Q: What is the target, and where does the binder sit on it?

A: It is a Nudix hydrolase domain-containing protein from Campylobacterales, possibly just one domain of it. A 94-residue minibinder lays its four-stranded sheet against a patch of helices and loops bearing acidic and aromatic side chains. All structures and outcomes here are model predictions, untested by experiment.

Q: The target sequence is: MASLVKAYGIVPYYVKGDDIKILLCKSVASKDRWGCLKGTKTRNETAYECAKREFFEESSISVDVALFEEYFEQLNDDKDVGVWLVNFKNIENIEKYFINDTLKEQYLSWENSKVKFFSLNNLPKIKKKQQDLINEIKDFLKSKNLHH

The starting binder, our first baseline, is: DEKYKLKMKIAKPDGQLIVRFYSPALNTEIFVVFKSSEDELIKKVKKIHEKADKKVQKNEGDDEKIKEVIDEMVEDLKELAKEYGAIEFRRKIR

What does the binder mutant M8->F/A11->L/F21->W do?

A: Binder A11 rests against target Y107, while M8 and F21 only graze target W110. The mutant is predicted to bind far more weakly, with no reliable placement. All three side chains grow, so crowding is plausible.

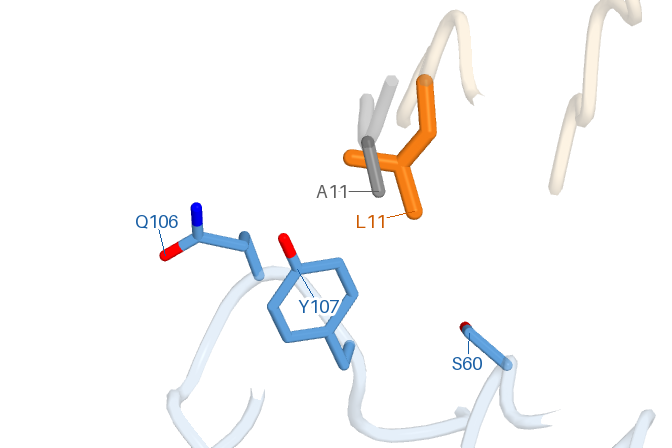
A11->L near target S60, Q106 and Y107, with the old side chain gray, the new one orange and target residues blue. The close-ups each come from a single predicted structure, whose polar contacts are dashed; the text goes by what most predictions agree on, which may be fewer bonds.

Q: And M8->L/R20->Q/E29->K?

A: Binder R20 hydrogen-bonds to target S60 and the backbone of E57, and lies against S109 and W110. Binder E29 also meets W110, which M8 brushes. The calculation strongly disfavors this mutant and finds no dependable pose. Glutamine lacks arginine's reach and charge, which may matter.

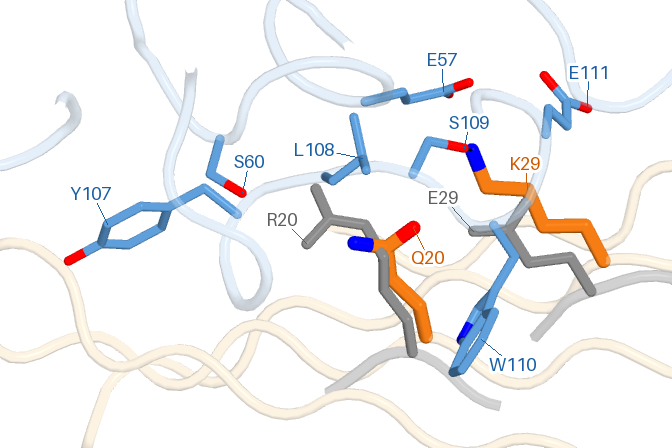
R20->Q and E29->K near target E57, S60 and W110.

Q: What about I10->K/R20->M/K92->R/R94->K?

A: Besides R20, this changes I10, which skims target Q106, and K92 and R94, which form salt bridges to target E54/E57 and E111 respectively. Predicted binding is much weaker, and the placement is uncertain. Positions 92 and 94 stay positive, so a likelier cause is that methionine cannot make R20's side-chain hydrogen bonds.

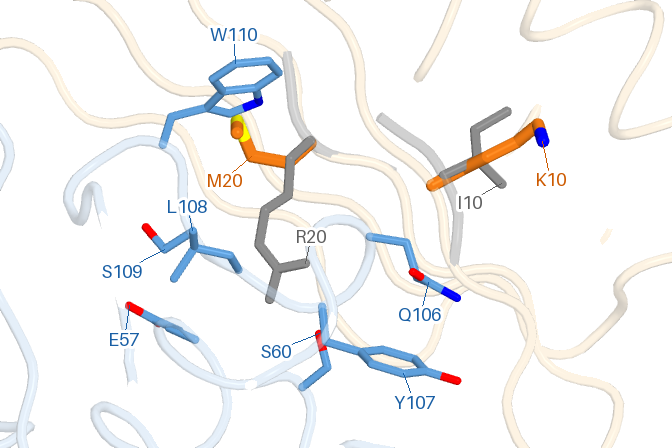
R20->M and I10->K overlaid on the baseline pose, near target E57, S60, Q106 and W110.

Q: How does F31->K/V33->I fare?

A: Both binder residues cover target F56, and F31 also touches E57. The pair is heavily disfavored by the calculation, leaving no trustworthy pose. Lysine might seem to suit E57, but it probably covers F56 poorly compared with an aromatic ring.

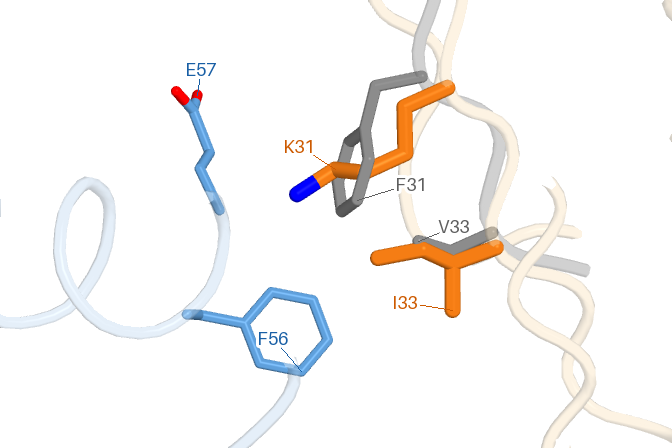
F31->K and V33->I beside target F56 and E57.

Q: What happens with P13->S/Y22->D/E29->I/R94->I?

A: Binder P13 touches target Y97, Y22 and E29 flank target W110, and R94 pairs with target E111. Far weaker binding is predicted, without a settled pose. Replacing tyrosine with a small, charged aspartate may strip cover from W110, though four changes blur the cause.

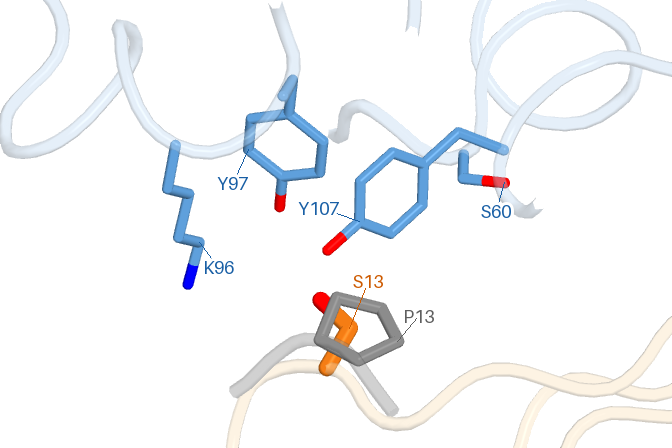
P13->S overlaid on the baseline pose, near target K96, Y97 and Y107.

Q: And R91->P/R94->L?

A: Binder R91 has no lasting target contact, and R94 has its salt bridge to target E111. This mutant is predicted to bind far more tightly and becomes the baseline. L94 lies against target W110 and E111, while P91 stays out of contact. Binder R20 gains a hydrogen bond to the backbone of target Y107 and touches L108, and binder E29 gains one to the backbone of W110. Nonpolar cover for the tryptophan may outweigh an exposed salt bridge, but proline could also help by reshaping the strand.

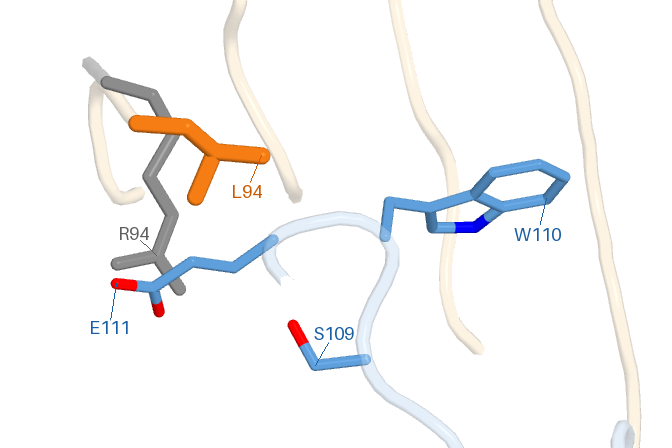
R94->L beside target S109, W110 and E111.

Q: What does K3->R/I30->V/E88->H do?

A: Binder K3 and I30 make no regular target contact, while E88 sits near the like charge of target E57. The calculation favors the mutant, which is the new baseline. H88 hydrogen-bonds to E57 and also touches target R53 and F56, although binder I18 loses target F56 and S60, and K92 loses E54. Trading repulsion for a hydrogen bond probably helps, but that substitution is not isolated.

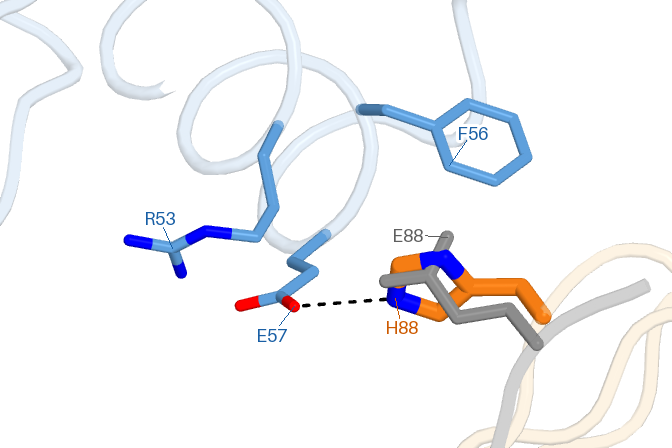
E88->H among target R53, F56 and E57.

Q: What about M8->V/R20->D?

A: Binder M8 grazes target W110, and R20 now links target E57 and S60 to the stretch from Y107 to W110. Binding is predicted to be much weaker, with no credible pose. Aspartate is probably too short to span that gap, and it brings negative charge toward E57.

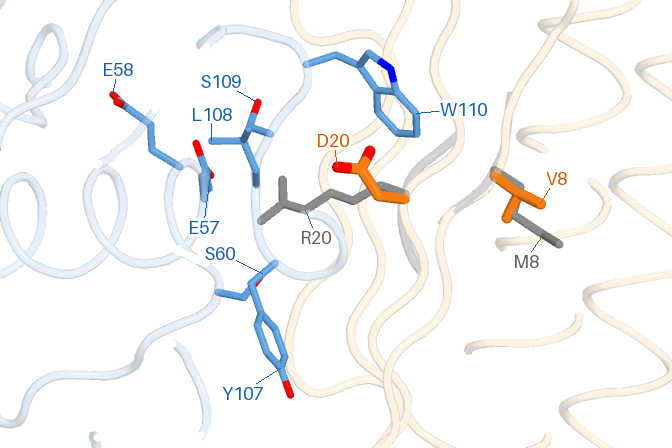
R20->D and M8->V overlaid on the baseline pose, near target E57, E58, S60 and W110.

Q: And R20->N/E29->D?

A: Alongside R20's network, binder E29 hydrogen-bonds to target S109 and the backbone of W110. The calculation disfavors this by a wide margin and cannot place the binder reliably. Both replacements are polar but shorter, suggesting that reach matters.

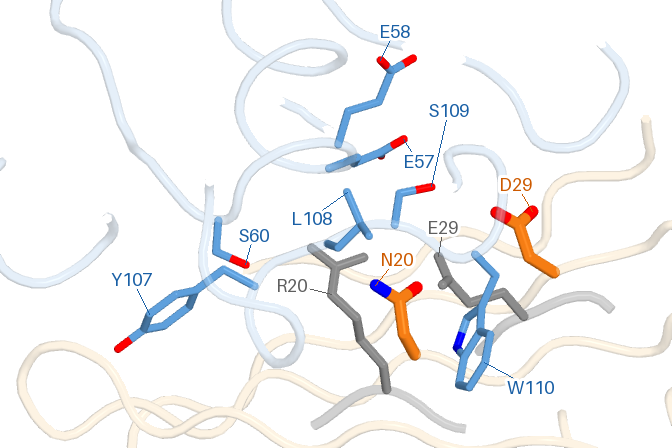
R20->N and E29->D near target E57, S60, S109 and W110.

Q: How does A11->Q/D14->P/Y22->M fare?

A: Binder A11 touches target Q106 and Y107, D14 forms a salt bridge with target K96, and Y22 leans on target W110. The mutant is predicted to bind far more weakly. Q11 and M22 keep the same partners, but P14 has none. Binder K9 stops resting on target E105 and P13 leaves Y107, while R90 and K92 gain bridges to target E54. The lost K96 bridge and a distorted loop may be responsible.

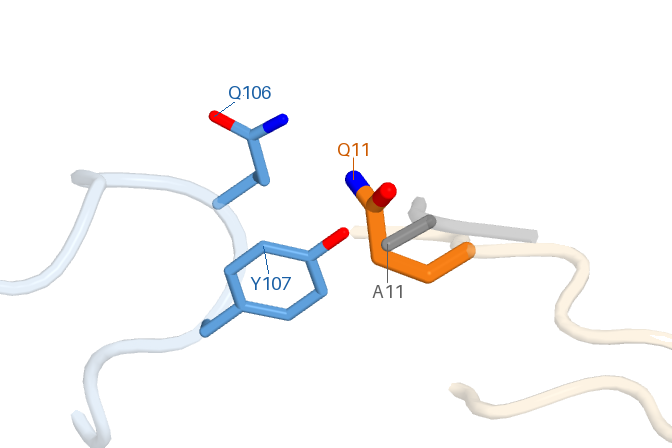
A11->Q beside target Q106 and Y107.

Q: What happens with S23->D/M73->F/R90->Y?

A: Of these, only R90 regularly meets the target, bridging to E57 while lying near the positive R53. Weaker binding is predicted. Y90 scarcely reaches E57, and although binder K92 regains target E54, the lost bridge may cost more. The other two substitutions could affect the fold.

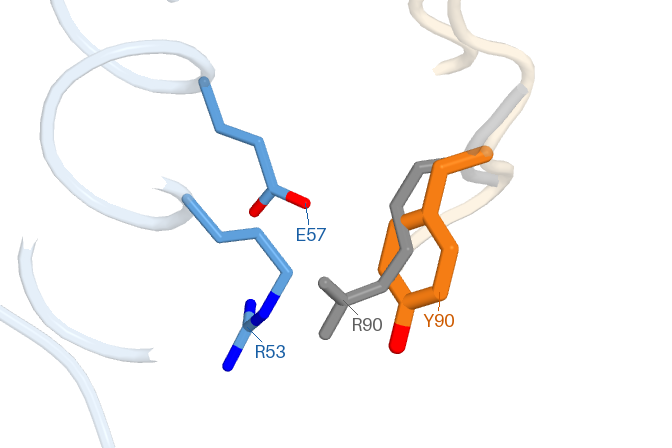
R90->Y near target R53 and E57.

Q: And I10->V/P13->I/E29->K/V33->I?

A: Binder I10 skims target Q106, P13 touches Y107, E29 bonds to S109 and W110, and V33 touches F56. The calculation strongly disfavors the set, and no clear pose emerges. Lysine cannot accept hydrogen bonds as glutamate does, which is one possible cause.

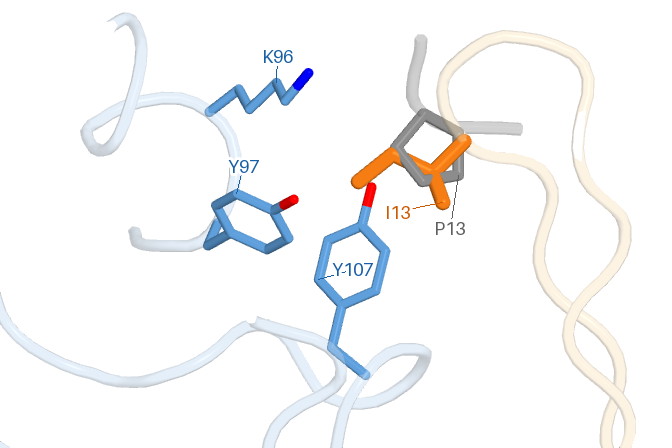
P13->I near target K96, Y97 and Y107.

Q: What about K9->A/A11->H/D14->G/R90->I?

A: Binder K9 forms a salt bridge with target E105 and hydrogen-bonds to the backbone of E105 and L108. A11 meets target Q106 and Y107, while D14 and R90 bridge to K96 and E57. Predicted binding falls sharply, and the pose is unresolved. Removing three salt-bridging side chains at once is a likely reason.

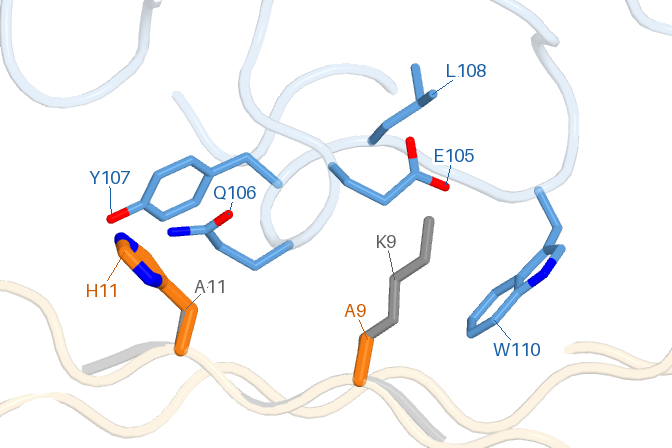
K9->A and A11->H overlaid on the baseline pose, near target E105, Y107, L108 and W110.

Q: What does E29->R/F31->K/V33->H do?

A: Binder E29 holds target S109 and W110, while F31 and V33 cover target F56. This mutant is predicted to bind much more weakly, with no convincing placement. Added positive charge apparently cannot replace glutamate's hydrogen bonds and the nonpolar cover, even near acidic residues.

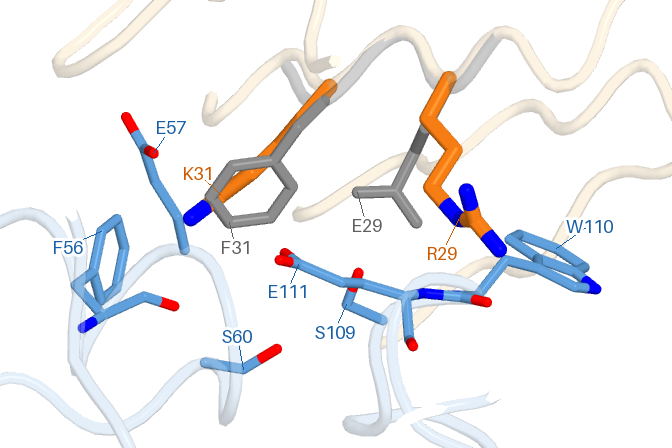
E29->R and F31->K overlaid on the baseline pose, near target F56, E57, S109 and W110.

Q: And K7->Q/R20->V?

A: Binder K7 lies along target W110, and R20 bonds to target E57, S60 and Y107. The pair is heavily disfavored by the calculation, which yields no firm pose. Valine offers neither length nor side-chain hydrogen bonds, fitting the pattern at position 20, although R20 is never changed alone.

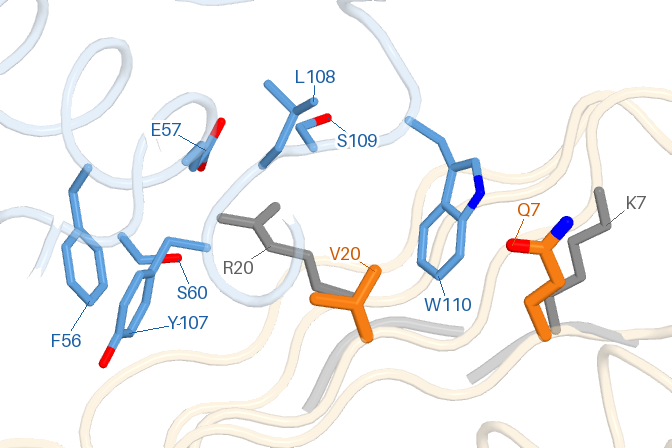
R20->V and K7->Q overlaid on the baseline pose, near target E57, S60, Y107 and W110.

Q: How does Q16->N/M73->L/F89->L/I93->V fare?

A: None of these binder residues has a persistent target contact. The mutant is predicted to bind more tightly and takes over as baseline. The new side chains also stay out of contact. Elsewhere, binder I18 gains target Y107, R90 touches R53 and K92 regains E54, while K9 and E29 lose some packing with E105 and W110 respectively. The contacts do not clearly explain the gain; the fold may adjust subtly.

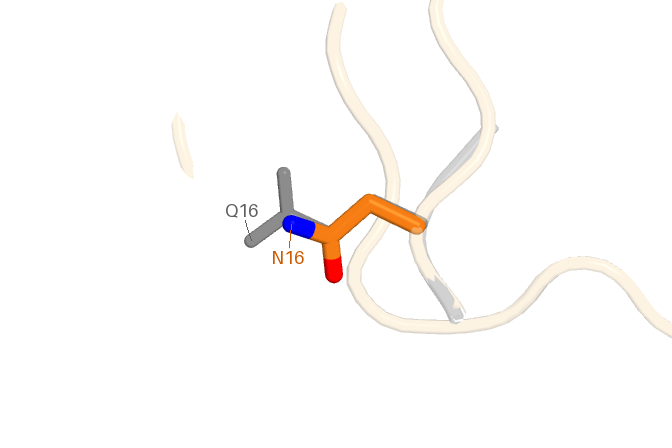
Q16->N, with no target residue close enough to be drawn.

Q: What about P13->H/L94->R?

A: Binder P13 rests on target Y107, and L94 on W110 and E111. The calculation disfavors this mutant, so the baseline stands. H13 hydrogen-bonds to target Y97, and R94 bonds to S109 and restores the E111 bridge. However, binder D14 loses target K96, and both R20 and position 94 lose their packing against W110, though E29 regains its own. The new polar contacts seem not to repay those losses.

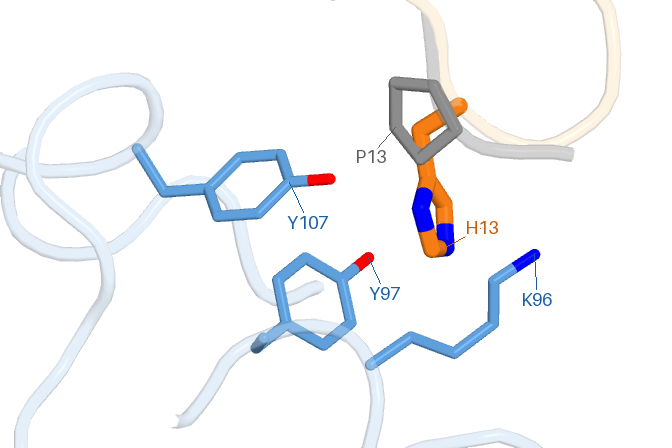
P13->H near target K96, Y97 and Y107.

Q: Which design comes out best overall?

A: It is the baseline carrying K3->R/Q16->N/I30->V/M73->L/E88->H/F89->L/R91->P/I93->V/R94->L. It is predicted to bind far more tightly than the start, with a confidently modelled interface.

Its sequence is: DERYKLKMKIAKPDGNLIVRFYSPALNTEVFVVFKSSEDELIKKVKKIHEKADKKVQKNEGDDEKIKEVIDELVEDLKELAKEYGAIHLRPKVL

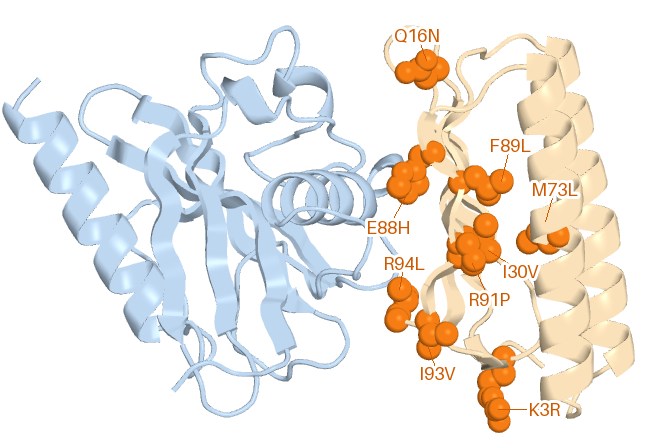
The final complex, with the target pale blue, the binder pale orange and side chains that differ from the start as orange spheres.

Q: What does this target want from a binder?

A: The predictions favor a long, positive hydrogen-bond donor at binder position 20, where arginine ties target E57 and S60 to the Y107–W110 stretch. They favor surrounding target W110 with binder K7, K9, Y22 and a nonpolar L94, with glutamate at 29 reaching target S109 and the W110 backbone. Target F56 suits nonpolar cover from binder F31 and V33, and target Y107 suits compact A11 and P13 alongside I18.

Around these, the favored designs match charges: binder K9 to target E105, D14 to K96, R90 to E57, and K92 to E54 and E111. At binder position 88, histidine appears preferable to an acid beside target E57.

The calculations argue against shortening R20, putting positive charges at 29 or 31, enlarging A11, or dropping the salt bridges of D14 and R90. Because every mutant combines substitutions, these preferences for individual positions remain inferences.